The surface this antibody Fv covers is a patch of helices and flanking loops, mixing charged and nonpolar side chains, on a carrier domain-containing protein from Hyphomicrobiales. Every structure here is a model, and every verdict on binding is a prediction drawn from that model, not a measurement.

Target: MGDLNADEAVLVKRLVEIIATEGLVHPQRLDPGASLEADLGLSLDDLTLIGNAVEREFDCDMVPDDEMEACRSVRQLVDLIVGRIAAKSASEPSQGGGFGKPPG

Starting design: VH: QVQLQQSGPRLVRPSQTLSLTCAISGDSISSSYVDWSWIRQSPSRGLEWLGRTFYSSRWFNEYAVSVKSRITVNPDTSRNQFTLQLNSVTPEDTALYYCARFLDDIGAEAFDYWGQGTLVTVSS VL: QSALTQPASVSGSPGQSITISCTGTSSDIGGYNSVTWYQQHPDKAPKVLLYFVSNRASGVSSRFSGSKSGNTASLTISGLQAEDQADYHCSSADLFTAWVFGGGTKLTVL

Here is the predicted structure of the unmutated complex.
Amino acid sequence: MGDLNADEAVLVKRLVEIIATEGLVHPQRLDPGASLEADLGLSLDDLTLIGNAVEREFDCDMVPDDEMEACRSVRQLVDLIVGRIAAKSASEPSQGGGFGKPPG
Amino acid sequence: QVQLQQSGPRLVRPSQTLSLTCAISGDSISSSYVDWSWIRQSPSRGLEWLGRTFYSSRWFNEYAVSVKSRITVNPDTSRNQFTLQLNSVTPEDTALYYCARFLDDIGAEAFDYWGQGTLVTVSS
Amino acid sequence: QSALTQPASVSGSPGQSITISCTGTSSDIGGYNSVTWYQQHPDKAPKVLLYFVSNRASGVSSRFSGSKSGNTASLTISGLQAEDQADYHCSSADLFTAWVFGGGTKLTVL
């Protein structure tokens, strides 16, 4: 049976791709401990674009701006978004065919 | 200044649930840039991360694939502590169990504070 | 079975340099720079030596250095001293949300 960690790994990989694309950051610079602002130069506008792309791809509620702004590292941003997607999946029936298995 | 104090039984029978507690002083369990993990150590496998709990607008959990079907990590904000429950144990779960804080902040990314360790033996 | 491969033991004489390897895959060491080394003396919890491959934790001697190439990270200890006799563990992020550890290396100072 697919567990959260297996589905989560696929989700995390896709989130890293979205961050790289929307933030115009080379994927090799996206270490979990990299600072969003200091190391990667990501602005609040970039975080908004990332959030919009996530909402569009996963059909989830938008992460509030204040929660996105509180993230300092790539890991913190990924953890926040994964958690929001997992929370939405836990409250909805499985539909099949879309995202695949819910992350959580 | 941060200290993690472990407690719990040291002998558990096969098929039972292993339960350990980690009390935190010098930090808050709900601090936004840390997570709270359980890690075990055995001669045959070395250190093995089991799972974490952390607060980011709400509580989240992450578990290692190897134990995900049997593990629960629960925060207790009123007592500033967190627990490990590992169900259906076998002798292969015999290990030295640690709780640890993972710091995920600018300029650091490591398990920087560890509890004293609890040697748990799973035996009939 | 540890996710990262370390030699089980390494030995050296005082004053020598030794290197401990830690080999993983593209999903951990090869893909990220979130590599951490811990030192563990008998009956003690591990302590951070290096993080982000090569950054020394506060109070750690410059005799400890780290590097990585491809899927292998390395800890080098120069000017070996008796107090360096301990177990050494590597760890890496694994797909952001998890951590994996090496099996550990026992360093003996002869």
């Amino acid at each position: 049976m697919g567990d959260l960690n297996a589905d989560e790994a696929v989700l995390v990989k896709r989130l890293v791709e979205i961050i790289a694309t929307e933030g115009l950051v080379h994927p090799q610079r996206l270490d979990p401990g990299a600072s969003l602002e200091a190391d990667l130069g990501l602005s609040l506008d970039d975080l908004t674009l990332i959030g919009n792309a996530v909402e569009r791809e996963f059909d989830c509620d938008m992460v509030p701006d204040d929660e996105m702004e509180a993230c300092r590292s790539v890991r913190q941003l990924v953890d926040l978004i994964v958690g929001r997607i997992a929370a939405k999946s836990a409250s909805e029936p499985s539909q099949g065919g879309g995202f695949g298995k819910p992350p959580g | 200044q941060v200290q993690l104090q472990q407690s719990g039984p040291r002998l558990v029978r096969p098929s039972q649930t292993l339960s350990l507690t980690c009390a935190i002083s010098g930090d808050s369990i709900s601090s936004s840039y840390v997570d709270w993990s359980w890690i075990r150590q055995s001669p045959s496998r070395g250190l093995e991360w089991l799972g974490r709990t952390f607060y980011s607008s709400r509580w989240f959990n992450e578990y290692a694939v190897s134990v995900k079907s049997r593990i629960t990590v629960n925060p207790d904000t009123s007592r500033n502590q967190f627990t490990l429950q590992l169900n259906s144990v076998t002798p292969e779960d015999t290990a030295l169990y640690y709780c640890a804080r993972f710091l995920d902040d600018i300029g650091a990314e490591a398990f920087d504070y560890w509890g004293q360790g609890t040697l748990v033996t799973v035996s009939s | 079975q540890s996710a990262l491969t370390q030699p089980a033991s390494v030995s050296g004489s005082p004053g020598q340099s030794i290197t401990i390897s830690c080999t993983g895959t593209s999903s951990d060491i090869g893909g990220y720079n979130s590599v951490t080394w811990y030192q563990q003396h008998p009956d003690k919890a591990p302590k951070v030596l290096l993080y982000f491959v090569s950054n020394r934790a506060s109070g750690v001697s410059s005799r400890f250095s780290g590097s990585k190439s491809g899927n292998t990270a390395s800890l080098t200890i120069s000017g070996l001293q008796a107090e360096d006799q301990a177990d050494y563990h590597c760890s890496s992020a694994d797909l952001f949300t998890a951590w994996v550890f090496g099996g550990g290396t026992k360093l003996t100072v002869l």

Numbering runs sequentially along each chain. Binder residues are marked VH or VL, and unmarked residues belong to the target. Each mutant is built on and compared with the baseline, the best design so far.

## Mutant 1

Q: What does S to D at VH position 56 do?

A: Computed binding goes down. VH S56, in CDR-H2, only grazes L80, and the mutant cannot be placed reliably. Repulsion from nearby D79 is one possible cause.

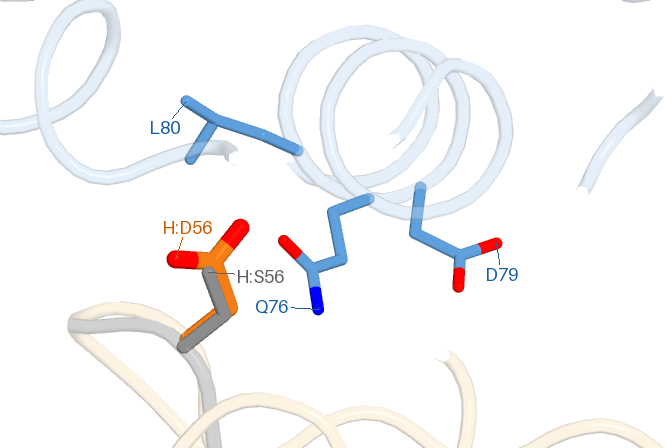
S (gray) to D (orange) at VH position 56, overlaid on the baseline pose, with target Q76, D79 and L80 in blue. Each close-up shows one of several predicted models, with close polar atoms joined by dashes; the description keeps to bonds found in a majority of the models.

## Mutant 2

Q: How does W to D at VL position 99 fare?

A: It scores below the baseline. VL W99 lies against R75. The new contacts are uncertain, but an opposite charge seems no substitute for the broad ring.

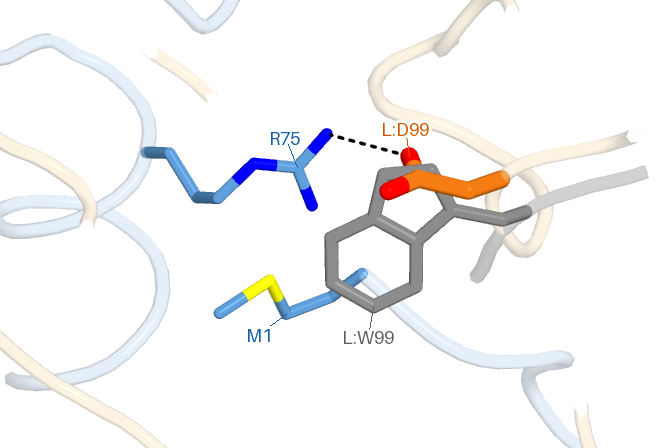
W to D at VL position 99, with M1 and R75.

## Mutant 3

Q: What about R to S at VH position 58 with D to G at VH position 104?

A: The pair makes a poorer predicted binder, with no dependable pose. VH R58 only brushes the target, whereas VH D104 forms a salt bridge with R75 and hydrogen bonds with S73 and Q76. Losing the aspartate is the likelier cause, though neither edit is isolated.

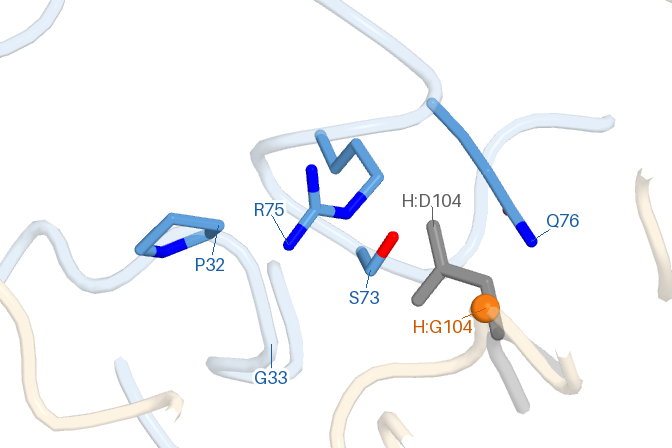
D to G at VH position 104, overlaid near S73, R75 and Q76.

## Mutant 4

Q: What follows from Y to F at VH position 33 with I to M at VH position 106?

A: Computed binding holds about steady. VH Y33 skims R72 and Q76, and the phenylalanine rests on A70 and Q76. Methionine meets R72 as isoleucine does. Both swaps roughly conserve size.

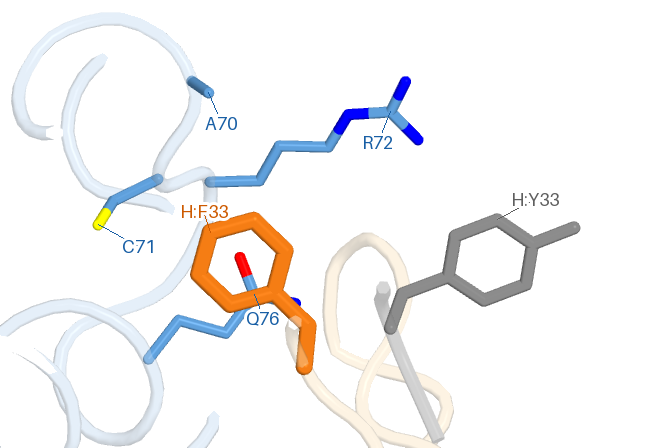
Y to F at VH position 33, with A70, R72 and Q76.

## Mutant 5

Q: What does Y to G at VH position 33 do?

A: The mutant scores below the baseline and has no clear pose. The light contact of this CDR-H1 tyrosine with R72 and Q76 does not readily explain the drop.

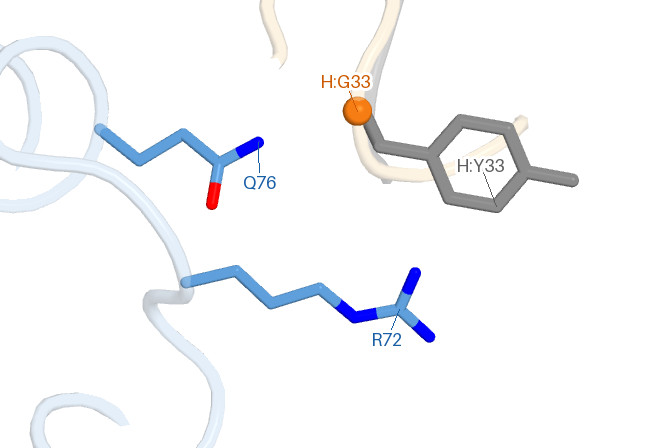
Y to G at VH position 33, overlaid near R72 and Q76.

## Mutant 6

Q: How do F to W at VH position 102 and Y to D at VL position 32 fare?

A: Computed binding goes down. VH F102 sits against R75 and VL Y32 against P32, while the new contacts are unresolved. Tryptophan might crowd R75, or aspartate might repel D31.

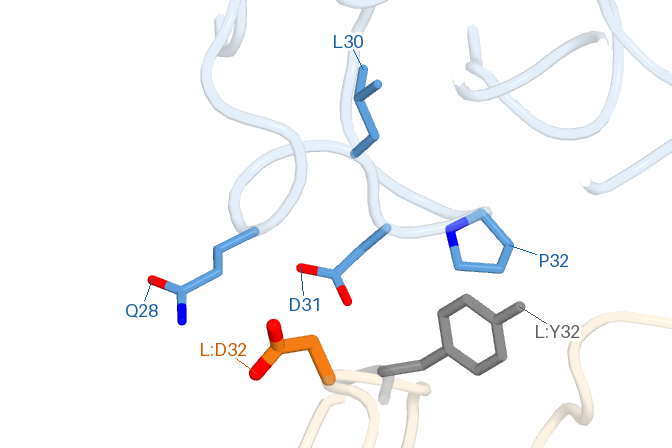
Y to D at VL position 32, overlaid near D31 and P32.

## Mutant 7

Q: What about I to G at VH position 106?

A: It scores far above the baseline and is carried forward. The CDR-H3 isoleucine presses on R72, whereas glycine only skims G33, S35, R72 and S73. The binder shifts, bringing VL L95 onto P32 and V74 while VH D105 loses its salt bridge to R72. Less bulk or a more flexible backbone may allow the new fit.

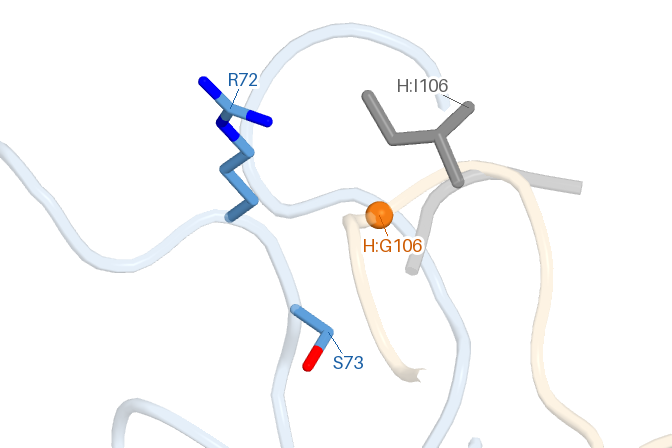
I to G at VH position 106, with R72 and S73.

## Mutant 8

Q: What does Y to G at VH position 33 do on this baseline?

A: Computed binding goes down sharply. VH Y33 now lies against R72 and Q76 and hydrogen-bonds to R72 and the A70 backbone. The mutant's pose is uncertain, but that fuller role may explain the steeper cost.

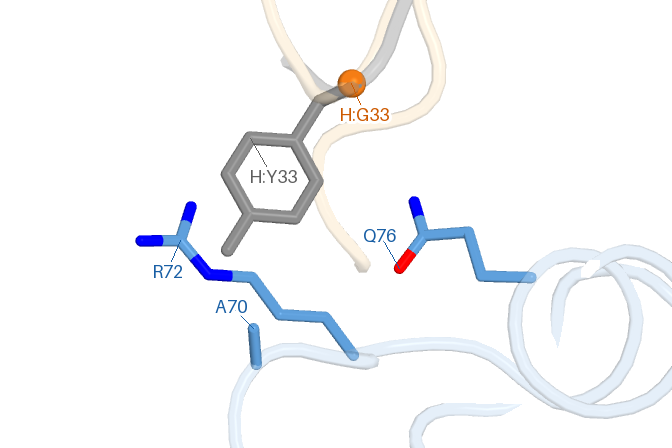
Y to G at VH position 33, overlaid near A70, R72 and Q76.

## Mutant 9

Q: What follows from N to D at VL position 33 with A to W at VL position 98?

A: The pair scores about level with the baseline. VL A98 touches G2, and tryptophan extends to M1, P32, R75, V78 and D79. VL D33 keeps the backbone hydrogen bond to D31 but puts like charges together, so the effects may cancel.

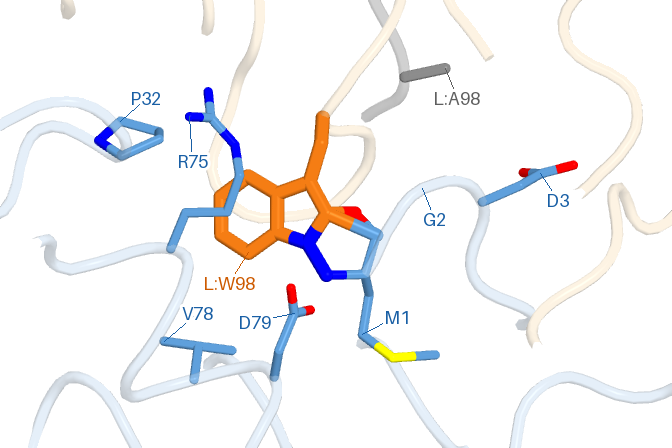
A to W at VL position 98, with M1, G2, R75 and D79.

## Mutant 10

Q: How do D to V at VL position 94 and L to Y at VL position 95 fare?

A: They give a better predicted binder, and both are kept. VL D94 grazes M1 and P32, while valine has no lasting contact. VL L95 rests on P32 and V74, while tyrosine just brushes L4 and V12. The benefit may be indirect, since VL F96 gains V16 and L30 and VH V65 gains L4.

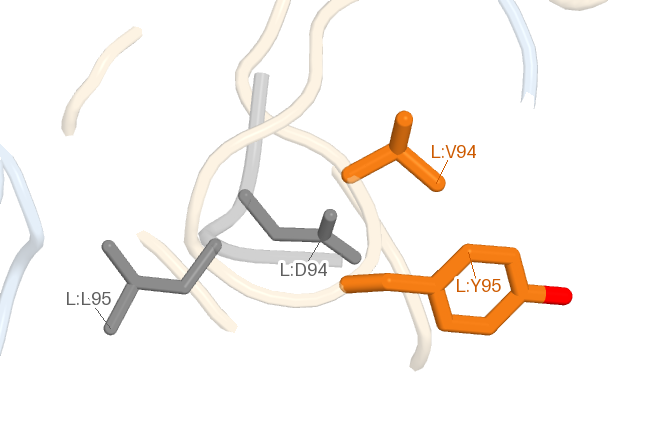
D to V at VL position 94 and L to Y at VL position 95, with the old binder overlaid on the new pose.

## Mutant 11

Q: What about R to N at VH position 52 with T to I at VL position 97?

A: This mutant scores far below the baseline and cannot be positioned with confidence. VH R52 forms a salt bridge with D79, which neutral asparagine cannot do, and VL T97 contacts V78. Either edit could be responsible.

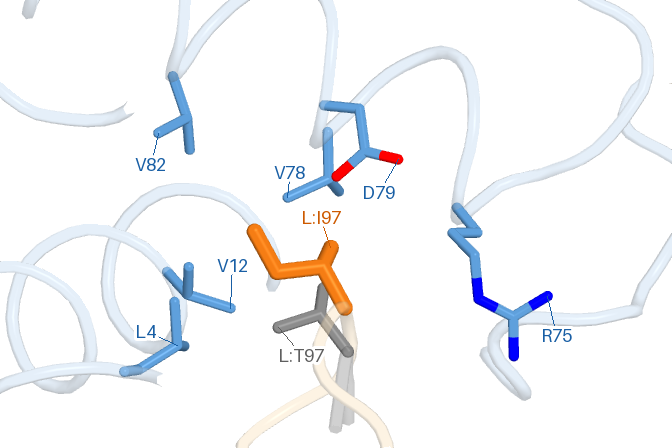
T to I at VL position 97, with R75, V78 and D79.

## Mutant 12

Q: What does D to L at VH position 104 do?

A: It makes a much poorer predicted binder. Leucine still touches R75 and has a backbone hydrogen bond to S73, but the R75 salt bridge and Q76 contacts vanish. This spot appears to need the carboxylate.

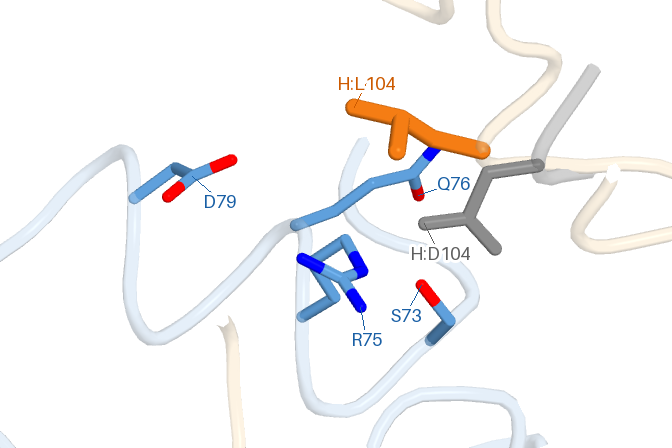
D to L at VH position 104, with S73, R75 and Q76.

## Mutant 13

Q: How does Y to T at VL position 32 fare?

A: Computed binding hardly moves. The ring's contact with P32 gives way to a hydrogen bond with D31, apparently an even trade.

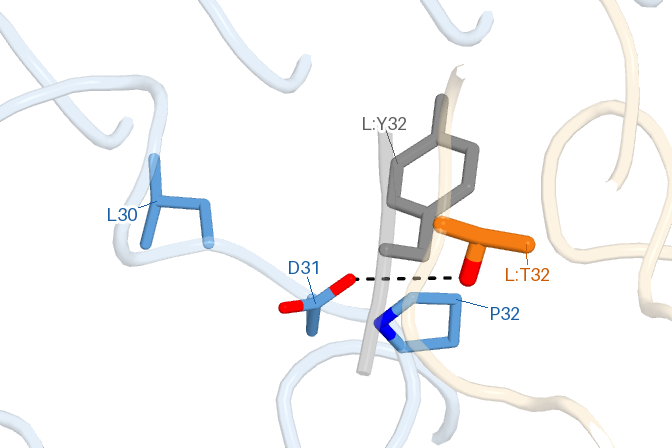
Y to T at VL position 32, with L30, D31 and P32.

## Mutant 14

Q: What about N to R at VL position 33?

A: Computed binding goes down steeply. VL N33 has a backbone hydrogen bond to D31, and the mutant yields no trustworthy pose. Arginine may be too long here despite its complementary charge.

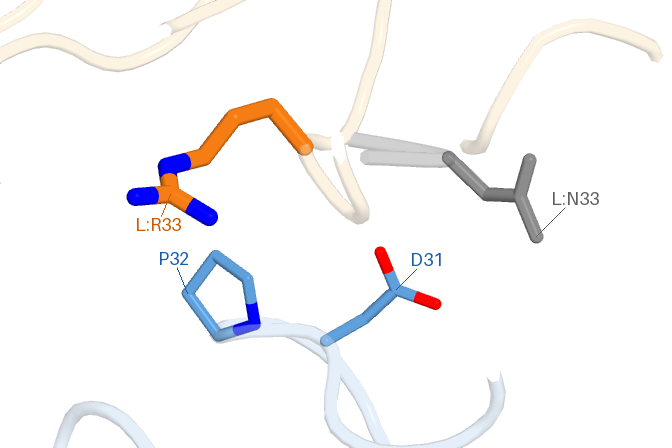
N to R at VL position 33, overlaid near D31 and P32.

## Mutant 15

Q: What does Y to G at VH position 33 do with the CDR-L3 edits in place?

A: It scores below the baseline. The tyrosine's hydrogen bonds to A70 and R72 disappear, and glycine keeps only a faint contact with Q76.

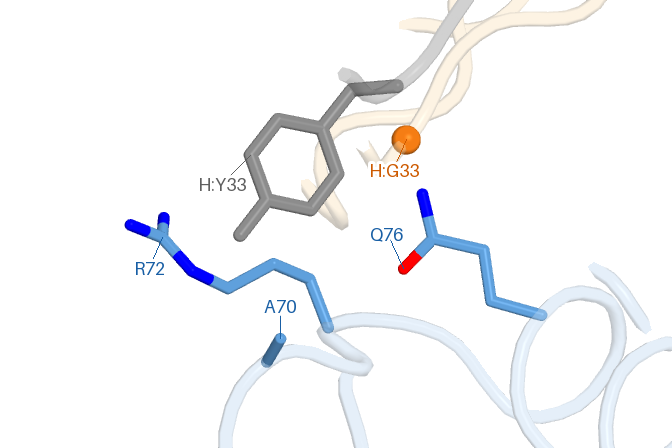
Y to G at VH position 33, with A70, R72 and Q76.

## Mutant 16

Q: What follows from F to Q at VH position 60?

A: Computed binding goes up greatly, and the edit joins the baseline. Glutamine keeps the phenylalanine's contact with G83 and adds a hydrogen bond to the D79 backbone. The binder shifts, and VH R58 settles against A87. An amide may suit this helix because it offers a polar partner that the ring cannot.

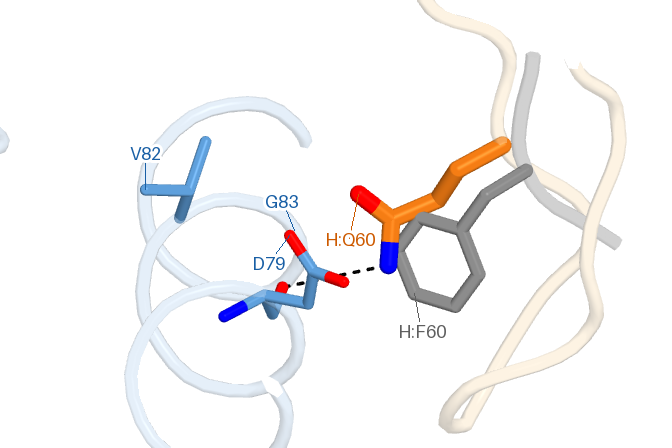
F to Q at VH position 60, with D79, V82 and G83.

## Mutant 17

Q: How do R to F at VH position 58 and Y to Q at VL position 32 fare?

A: They score about the same as the baseline and are not kept. VH F58 removes a positive charge near R84 and touches G83 as well as A87, while VL Q32 retains the P32 contact. VH Q60 loses its hydrogen bond to D79, perhaps offsetting any gain.

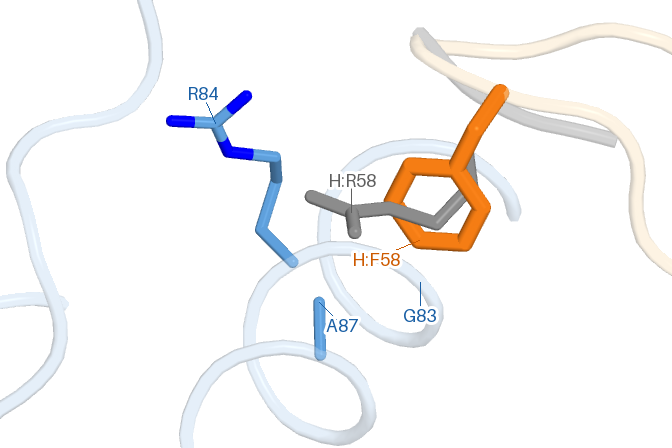
R to F at VH position 58, with G83, R84 and A87.

## What the predictions favor

Mutant 16 is the best design and scores far above the start. Its edited residues are VH Q60, VH G106, VL V94 and VL Y95.

Final design: VH: QVQLQQSGPRLVRPSQTLSLTCAISGDSISSSYVDWSWIRQSPSRGLEWLGRTFYSSRWQNEYAVSVKSRITVNPDTSRNQFTLQLNSVTPEDTALYYCARFLDDGGAEAFDYWGQGTLVTVSS VL: QSALTQPASVSGSPGQSITISCTGTSSDIGGYNSVTWYQQHPDKAPKVLLYFVSNRASGVSSRFSGSKSGNTASLTISGLQAEDQADYHCSSAVYFTAWVFGGGTKLTVL

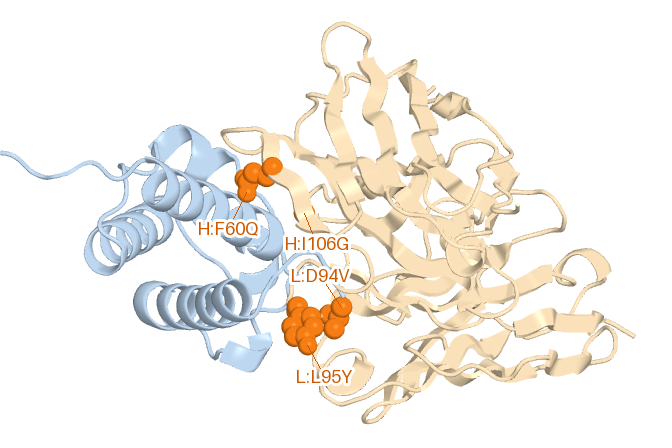
The final complex, with the target pale blue, the binder pale orange and side chains that differ from the start as orange spheres.

The predictions favor complementary charges on the helix bearing R75 and D79. VH D104 and VH E109 pair with R75, VH F102 lies against it, and VH R52 pairs with D79. Of these binder residues, only VH D104 is tested alone. VL F96, never edited, covers the nonpolar patch around V12, V16, V74 and V78.

Around this core, the models prefer an aromatic ring at VH 33, a hydrogen-bonding glutamine at VH 60, glycine at VH 106, and valine with tyrosine at VL 94 and 95. VL 32 accepts several neutral polar side chains.

The predictions argue against removing the acid at VH 104 or the ring at VH 33, placing aspartate at VH 56 or VL 99, and putting arginine at VL 33. Neither extra contacts nor an opposite charge alone guarantees a better predicted binder.